Interviewer: The target is a YbaB/EbfC DNA-binding family protein from Streptosporangiaceae, and its sequence, which may be one domain of the whole, is: MSVSTDDSDQLRSLSSWLEPEPELRGRVGAVERDPAPGTLGPVTEALQIALGSGGAVAALSGVVVAWLGSRPGDVTVKLVRGEDQIEVSAGRVRSLDAGKLVDLTAEIAKVLEDPDDR
The starting binder is: SYDLTPEEMEKKREMLIRQFGKSSPKLAEELKKAKTPKELAEAYFKYLFGNSPKLWERFKKLFLN

Co-folded model of the target and the binder:
């Protein structure tokens, strides 16, 4: 599955939150594009994440919401798995109470689960 | 504030157990113990962040205070 943002500079920050999670460690790859003229390094365009378990789905869902909640600005994250996708903004996450955050993280986890793994 | 009727709380408990209980029997047990909507949410978020104590503490500061 892939994770992208409308502010691609933020993907390195998100990746740094994902890497410590035991369920995600070693499962996160950067998708890079060619550097712009006059730059020396590649630009991270998306993260590719291997979801091998329900634990990984839960961990990714939780980290994304916690990361969005900690953002000072209004970045939007797009999560794509196959034909399913969801977009979540930092502003939305910061506006929700705990019960609505339960609903949001469960919705994200449902998008990330393999439809055949019921 | 997060306020559920007893019926709404039971529906949410059942949904979370159905969605995550196969992956985590421990979460299912904790969800069954919860007596309030806040306790239900805490059990769930502990599961989401349970392998990262720093992330759990950061999340609590942002959302559950």
């Amino acid at each position: 599955m892939s994770v992208s943002t409308d502010d691609s500079d933020q993907l390195r920050s998100l990746s740094s939150w994902l890497e410590p999670e035991p369920e995600l460690r070693g499962r996160v790859g950067a998708v890079e594009r060619d550097p712009a003229p006059g730059t020396l390094g590649p630009v991270t365009e998306a993260l590719q994440i291997a979801l091998g378990s329900g634990g990984a789905v839960a961990a990714l869902s939780g980290v994304v919401v916690a990361w969005l909640g900690s953002r000072p600005g209004d970045v939007t994250v797009k999560l794509v798995r196959g034909e399913d996708q969801i977009e979540v903004s930092a502003g939305r996450v910061r506006s929700l109470d705990a019960g609505k955050l339960v609903d949001l993280t469960a919705e994200i986890a449902k998008v990330l689960e393999d439809p055949d793994d019921r | 504030s997060y306020d559920l009727t007893p019926e709404e709380m039971e529906k949410k408990r059942e949904m979370l157990i159905r969605q995550f209980g196969k992956s985590s029997p421990k979460l299912a047990e904790e969800l069954k113990k919860a007596k309030t909507p806040k306790e239900l949410a805490e059990a769930y978020f502990k599961y989401l962040f349970g392998n990262s104590p720093k992330l759990w503490e950061r999340f609590k500061k942002l959302f559950l205070n």
Every structure and every effect on binding discussed here is computed, not measured at the bench.

Interviewer: Round one has three edits in the binder: asparagine in place of Gln19, phenylalanine in place of Leu48 and alanine in place of Asn51. Are they bad news for predicted binding?

Designer: Yes, bad news, and by a large margin, so the template stays as it is. In the template, Gln19 on helix 1 hydrogen-bonds to the backbone of the target's Ala106, Leu48 on helix 3 packs against the target's Ala58, Gly62 and Thr105, and Asn51, in a loop, only grazes Pro22. The triple variant has no reliable modelled pose, so the contacts cannot say which edit does the harm.

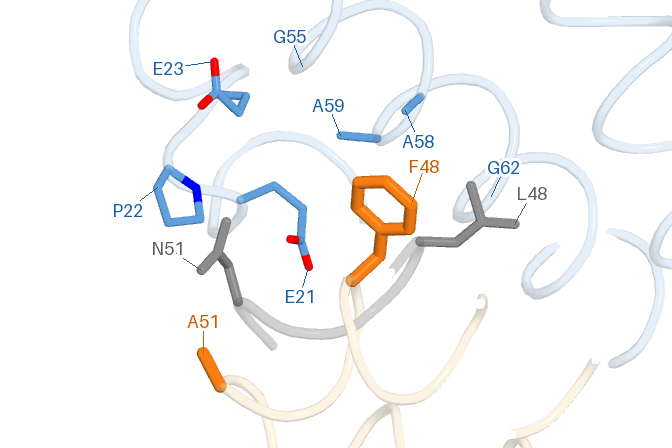
Phenylalanine in place of Leu48 and alanine in place of Asn51, near the target's Pro22, Ala58 and Gly62 (old side chains gray, new ones orange, target residues blue). Dashes in these pictures mark polar contacts in a single prediction; the text counts only contacts that most of the models share.

Interviewer: Round two puts tyrosine in place of Gln19, methionine in place of Leu48 and methionine in place of Phe49. Does this variant represent a predicted improvement?

Designer: No, a regression, and the template is unchanged. Tyr19 still reaches the target's Ala106 and adds Lys110, but Met48 loses Thr105, and Met49 makes only faint contact with Gly62 and Ala66, where Phe49 packs firmly on Gly62. Flexible methionine may fill this surface less well than phenylalanine, though three edits together leave the blame shared.

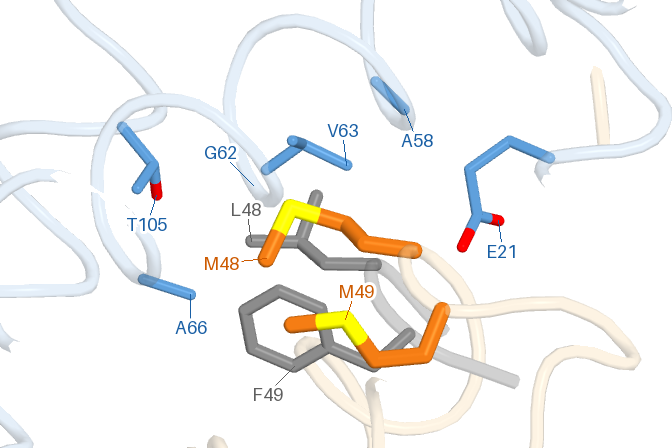
Methionine in place of Leu48 and of Phe49, near the target's Ala58, Gly62, Ala66 and Thr105.

Interviewer: Round three is a single edit, histidine in place of Phe49 on helix 3. Does it hurt or help predicted binding?

Designer: It hurts, badly. The template keeps Phe49, which lies against the target's Gly62. With histidine the model settles on no trustworthy pose, so there are no new contacts to compare. Histidine is smaller and more polar than phenylalanine, which probably suits a greasy contact poorly.

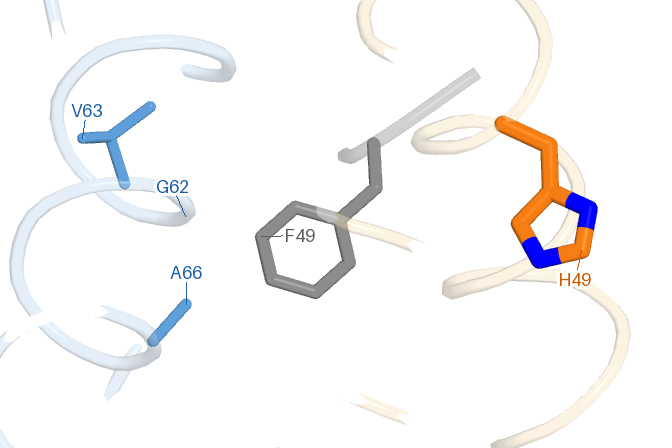
Histidine in place of Phe49, laid onto the earlier design's pose, near the target's Gly62, Val63 and Ala66.

Interviewer: In round four, leucine replaces Met15, aspartate replaces Tyr47 and tryptophan replaces Phe63. Would the complex be more or less stable, as predicted?

Designer: Less stable, so none of the three is carried forward. Met15 loses its packing on the target's Ala106 when it becomes leucine, and Asp47 no longer holds Ala58 as Tyr47 does. Trp63, on helix 4, keeps Val93 and Leu101 and adds Gly69. A charged aspartate is a likely poor match for an alanine, but the round cannot separate the three effects.

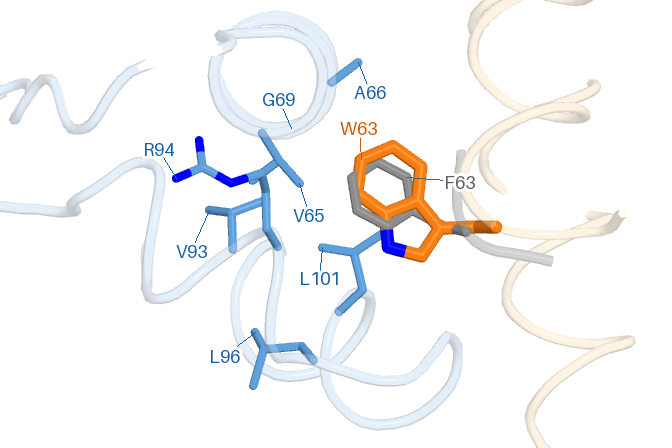
Tryptophan in place of Phe63, near the target's Gly69, Val93 and Leu101.

Interviewer: Round five isolates phenylalanine in place of Leu48. How well is this binder expected to bind?

Designer: Probably less well than before; the template keeps Leu48. Phe48 still packs on the target's Ala58 and Gly62 but gives up Thr105, and nearby Met15 loses Ala106. The bulkier ring perhaps fits less neatly here than leucine.

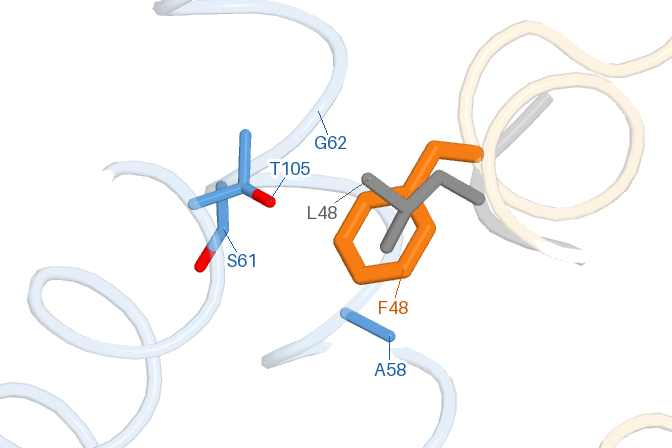
Phenylalanine in place of Leu48, near the target's Ala58, Gly62 and Thr105.

Interviewer: Round six swaps one positive charge for another: arginine in place of Lys12, on helix 1. Is that bad news for predicted binding?

Designer: Yes, it's bad news, and Lys12 stays. Arg12 keeps the salt bridge with the target's Asp103 and gains a hydrogen bond to the backbone of Gly99. It gives up packing on Val102, however, and the binder's Tyr47 comes off Ala58. The lost nonpolar contact may outweigh the new hydrogen bond.

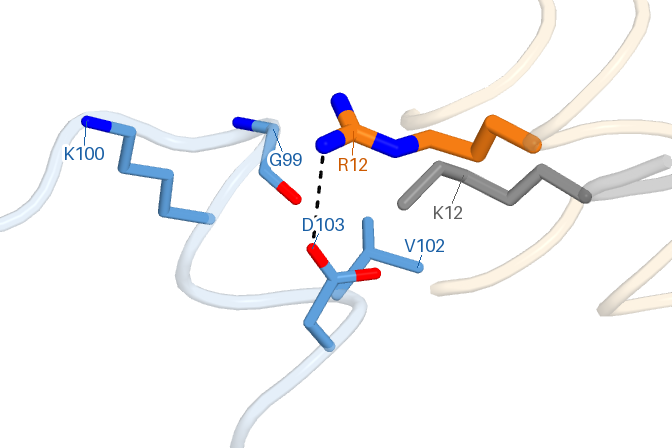
Arginine in place of Lys12, near the target's Gly99, Val102 and Asp103.

Interviewer: Round seven puts isoleucine in place of Ala41, at helix 3. Does it represent a predicted improvement?

Designer: Yes, an improvement, and Ile41 joins the template. Ala41 scarcely meets the target's Val102, whereas Ile41 packs on both Val102 and Ala98. Lys12 also settles against Gly99. The larger nonpolar side chain likely covers more of a nonpolar patch.

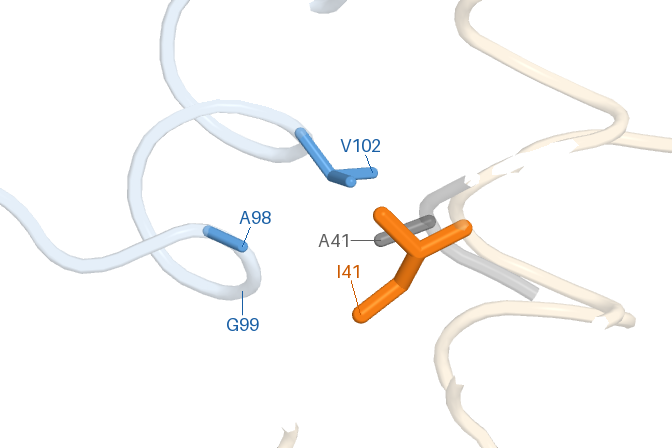
Isoleucine in place of Ala41, near the target's Ala98, Gly99 and Val102.

Interviewer: Round eight, on the template with Ile41, has glycine in place of Leu16 on helix 1. Does that hurt or help predicted binding?

Designer: It hurts, severely, so Leu16 remains. Leu16 packs on the target's Val102; Gly16, with no side chain, makes no lasting contact. Gln19 and Phe20 also come away from Ala106, although Phe20 picks up Ala58. Losing a nonpolar side chain at this spot is the probable cause.

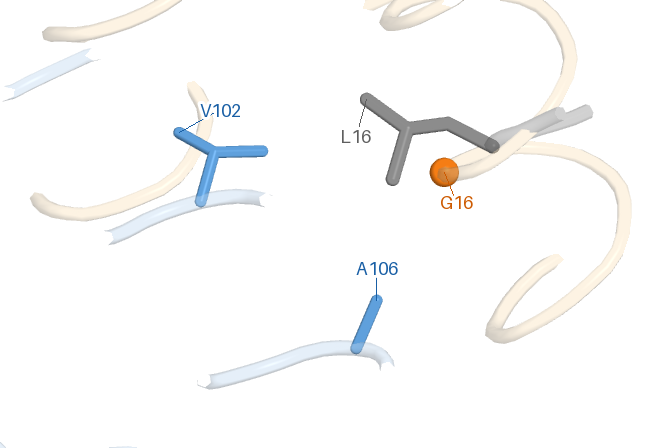
Glycine in place of Leu16, near the target's Val102 and Ala106.

Interviewer: Round nine trades greasy for polar, with glutamine in place of Leu62 on helix 4. Is the complex predicted to be more or less stable?

Designer: More stable, and Gln62 enters the template. Leu62 rests on the target's Ser70. Gln62 instead packs on Gly69 and hydrogen-bonds to its backbone, while the binder's Phe59 gains packing on Ala66. A polar side chain plausibly suits this spot because it can use that exposed backbone.

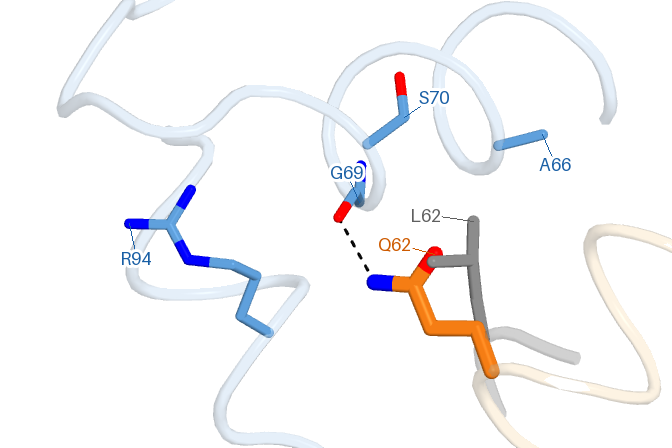
Glutamine in place of Leu62, near the target's Ala66, Gly69 and Ser70.

Interviewer: Round ten places glutamine at another helix 4 position, in place of Phe59. How well is the result expected to bind?

Designer: Probably less well than before, so Phe59 stays. Phe59 packs on the target's Ala66 and Leu101; Gln59 retains only Ala66. Gln19 swings from Ala106 towards Lys110 and Glu113, and Phe49 loses Ala66. Here the polar side chain seems a poorer partner for nonpolar neighbours.

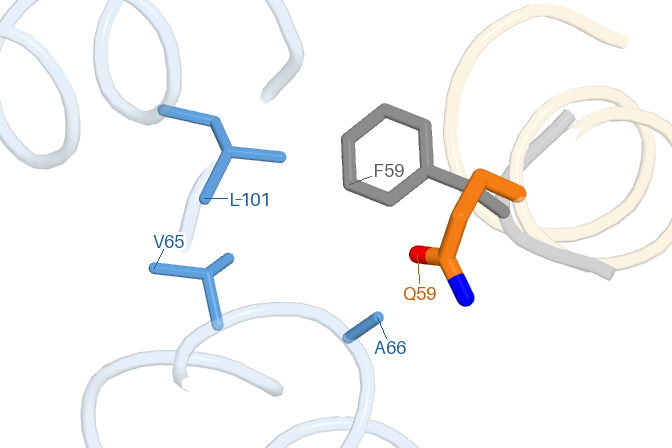
Glutamine in place of Phe59, near the target's Val65, Ala66 and Leu101.

Interviewer: Round eleven has lysine in place of Phe45, on helix 3. Would that be bad news for predicted binding?

Designer: Yes, very bad news; the template keeps Phe45. That ring packs on the target's Leu101 and Val102. The lysine variant yields no dependable pose, so its contacts cannot be read. A positive charge is probably unwelcome between those two nonpolar residues.

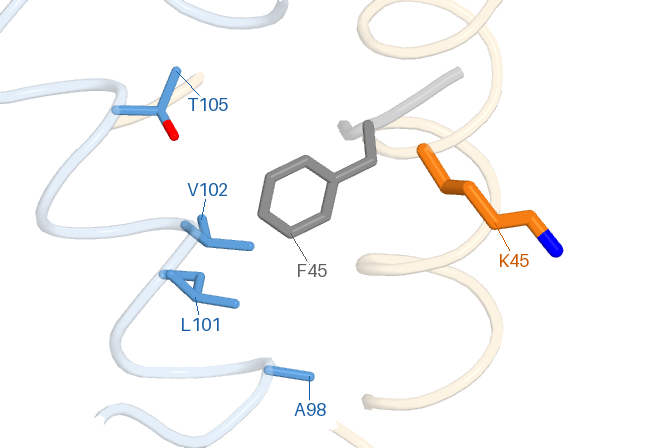
Lysine in place of Phe45, near the target's Leu101, Val102 and Thr105.

Interviewer: Round twelve returns to histidine in place of Phe49, now on a template carrying Ile41 and Gln62. Does it represent a predicted improvement this time?

Designer: No, a regression again, though a less drastic one than in round three. Phe49 now packs on both Gly62 and Ala66 of the target, and His49 keeps only Gly62. The smaller, more polar ring again looks like the weaker match, and Phe49 stays.

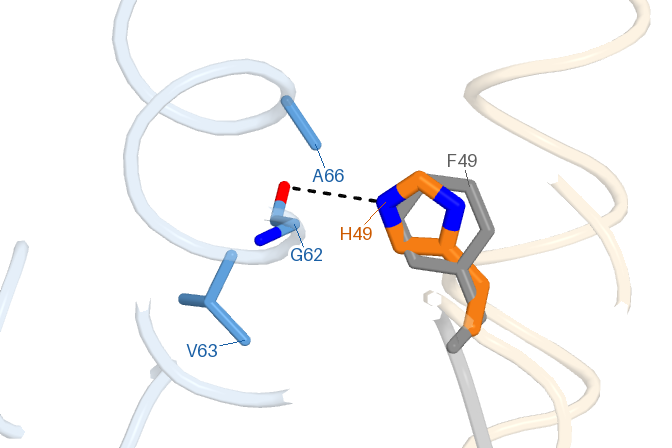
Histidine in place of Phe49 on the later template, near the target's Gly62, Val63 and Ala66.

Interviewer: Round thirteen combines arginine in place of Leu16, asparagine in place of Arg58 and tyrosine in place of Phe59. Do they hurt or help predicted binding?

Designer: Together they hurt a great deal, and none is kept. In the template, Leu16 packs on the target's Val102, Arg58 on Trp17, and Phe59 on Ala66 and Leu101. The model of the variant is too uncertain to show what replaces those contacts, or which edit matters most.

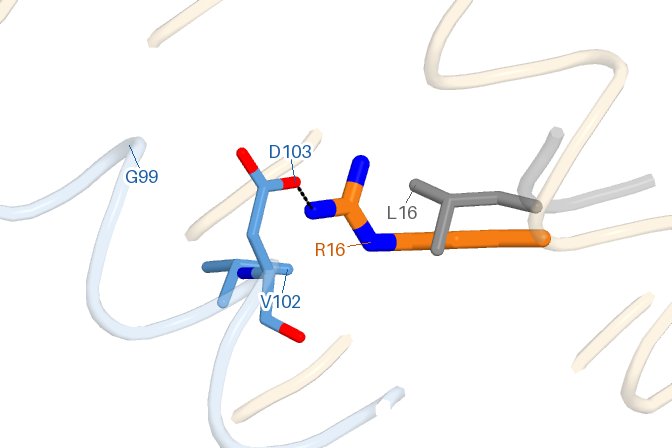
Arginine in place of Leu16, near the target's Gly99, Val102 and Asp103.

Interviewer: Round fourteen is milder, leucine in place of Phe45. Would the complex be more or less stable, by prediction?

Designer: Less stable, so Phe45 stays. Leu45 is nonpolar too, yet it holds no steady contact with the target's Leu101 or Val102. Gln19 also leaves Ala106 for Lys110, and Phe59 loses Ala66. Leucine lacks the broad aromatic ring, which may be what this spot uses.

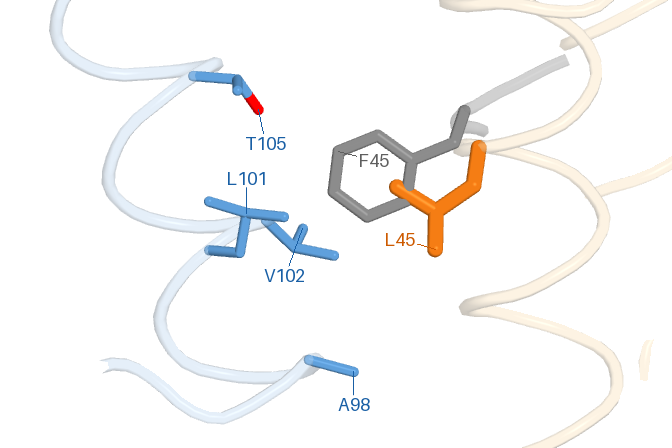
Leucine in place of Phe45, near the target's Ala98, Leu101 and Val102.

Interviewer: Round fifteen has serine in place of Arg58, on helix 4. How well should this binder bind?

Designer: Probably less well than before, and Arg58 is retained. Arg58 packs on the target's Trp17, which Ser58 hardly reaches. Phe59 and Phe63 also lose contacts, with Ala66 and Gly69 respectively. Serine is likely just too short to cover the tryptophan.

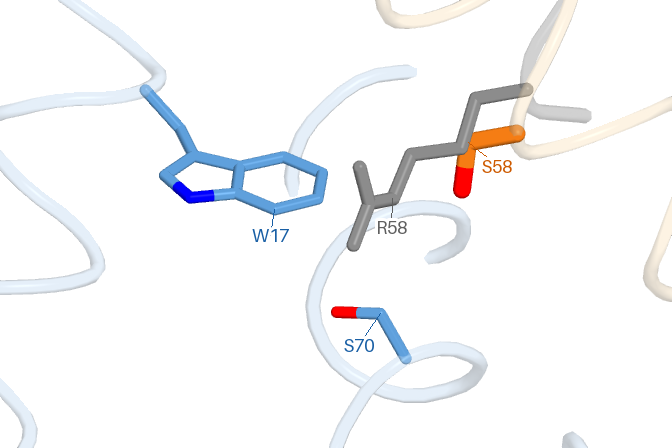
Serine in place of Arg58, near the target's Trp17 and Ser70.

Interviewer: Round sixteen puts glutamate in place of Ser23, on helix 1. Is this bad news for predicted binding?

Designer: No, it's good news, and Glu23 becomes part of the template. Ser23 only brushes the target's Gly54. Glu23 packs on that glycine and hydrogen-bonds to its backbone. The longer side chain probably makes the difference by reaching further.

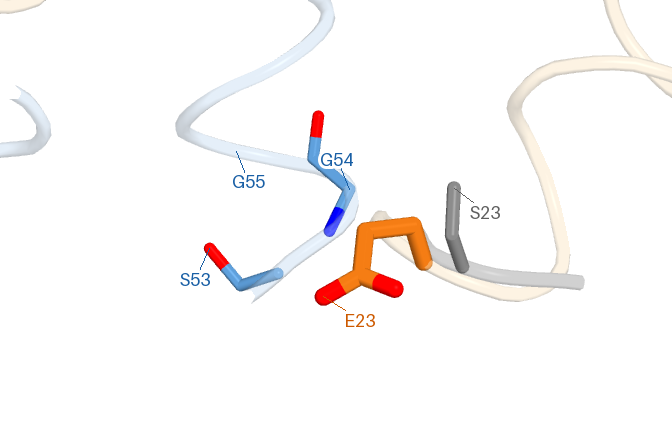
Glutamate in place of Ser23, near the target's Ser53, Gly54 and Gly55.

Interviewer: Round seventeen comes back to position 16, with phenylalanine in place of Leu16. Does it represent a predicted improvement?

Designer: No, a large regression, and Leu16 stays. Phe16 still packs on the target's Val102, so the direct contact explains little. Around it, Lys12 loses Gly99, Tyr44 loses its hydrogen bond to Thr105, and Phe20 shifts from Ala106 to Val57 and Ala58. Perhaps the ring is too bulky for the space.

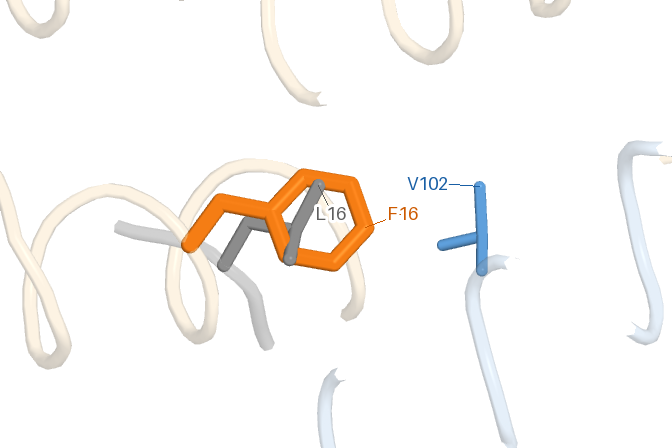
Phenylalanine in place of Leu16, near the target's Val102.

Interviewer: Round eighteen has alanine in place of Phe45. Does it hurt or help predicted binding?

Designer: It hurts, and heavily, so Phe45 remains once more. Ala45 has no stable contact with the target's Leu101 or Val102, Gln19 loses Ala106, and Asn51 loses Pro22. Alanine is probably too small to stand in for the ring.

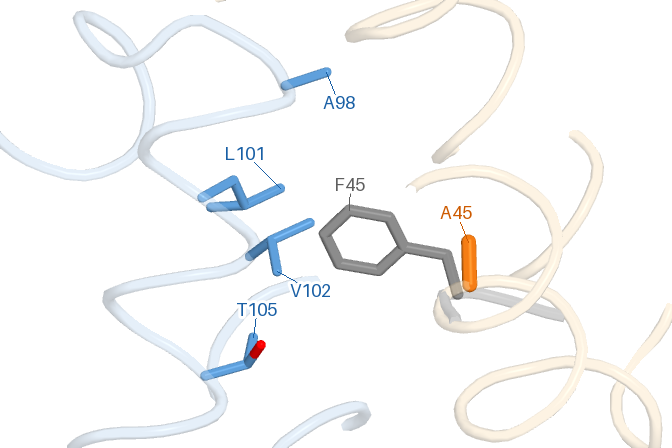
Alanine in place of Phe45, near the target's Ala98, Leu101 and Val102.

Interviewer: Round nineteen brings arginine in place of Gln19, glycine in place of Asn51 and tyrosine in place of Trp56. Is the complex predicted to be more or less stable?

Designer: More stable, and all three edits are carried forward. Arg19 trades the target's Ala106 for packing on Lys110, despite the like charges. Gly51 touches Glu21 and Pro22 only lightly, and position 56 has no steady contact before or after. Glu23 gains a hydrogen bond to the backbone of Gly55. The contacts do not clearly explain the gain, and no single edit can claim it.

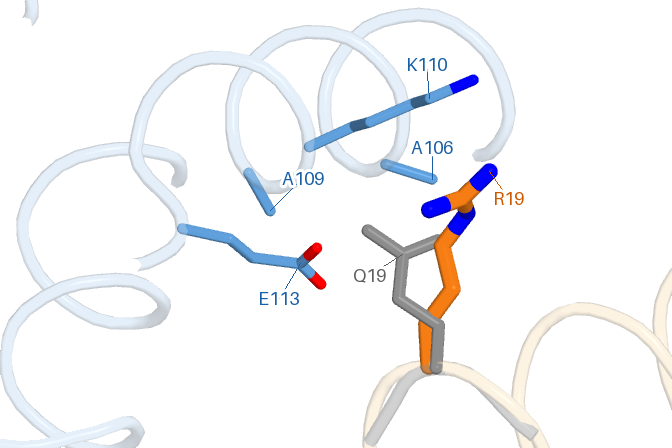
Arginine in place of Gln19, near the target's Ala106, Ala109, Lys110 and Glu113.

Interviewer: Which design stands as the best, now that the last round is told?

Designer: The one from round nineteen, carrying Arg19, Glu23, Ile41, Gly51, Tyr56 and Gln62. It is predicted to bind far better than the start, with a confidently modelled interface. Its sequence is: SYDLTPEEMEKKREMLIRRFGKESPKLAEELKKAKTPKELIEAYFKYLFGGSPKLYERFKKQFLN

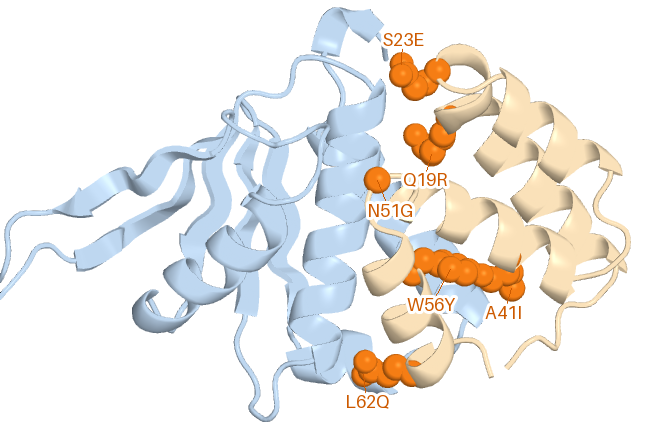
The whole final complex, target pale blue and binder pale orange, with the side chains that differ from the start as orange spheres.

Interviewer: So what does this target want from a binder?

Designer: The predictions favor a mostly nonpolar core with polar contacts around it. Phe45 matters most clearly: lysine, leucine and alanine all do worse there, so the target's Leu101 and Val102 seem to call for an aromatic ring. Position 16 favors leucine against Val102, since glycine and phenylalanine both fail badly. Position 48 also favors leucine, and position 41 a nonpolar side chain larger than alanine. Phe49 and Phe59 are better left aromatic beside Ala66 than made polar.

At the edges, Lys12 pairs with the target's Asp103 and is preferred to arginine. Arg58 covers Trp17, where serine falls short. Glu23 and Gln62 suit the glycine backbones at Gly54, Gly55 and Gly69, so polar side chains long enough to reach them are favored. Position 19 is less settled: arginine appears in a better design, but only alongside two other edits, and it sits near a like charge on Lys110. What to avoid is charge or lost bulk in the nonpolar core, and also extra bulk at positions 16 and 48, where keeping a contact does not guarantee a better prediction.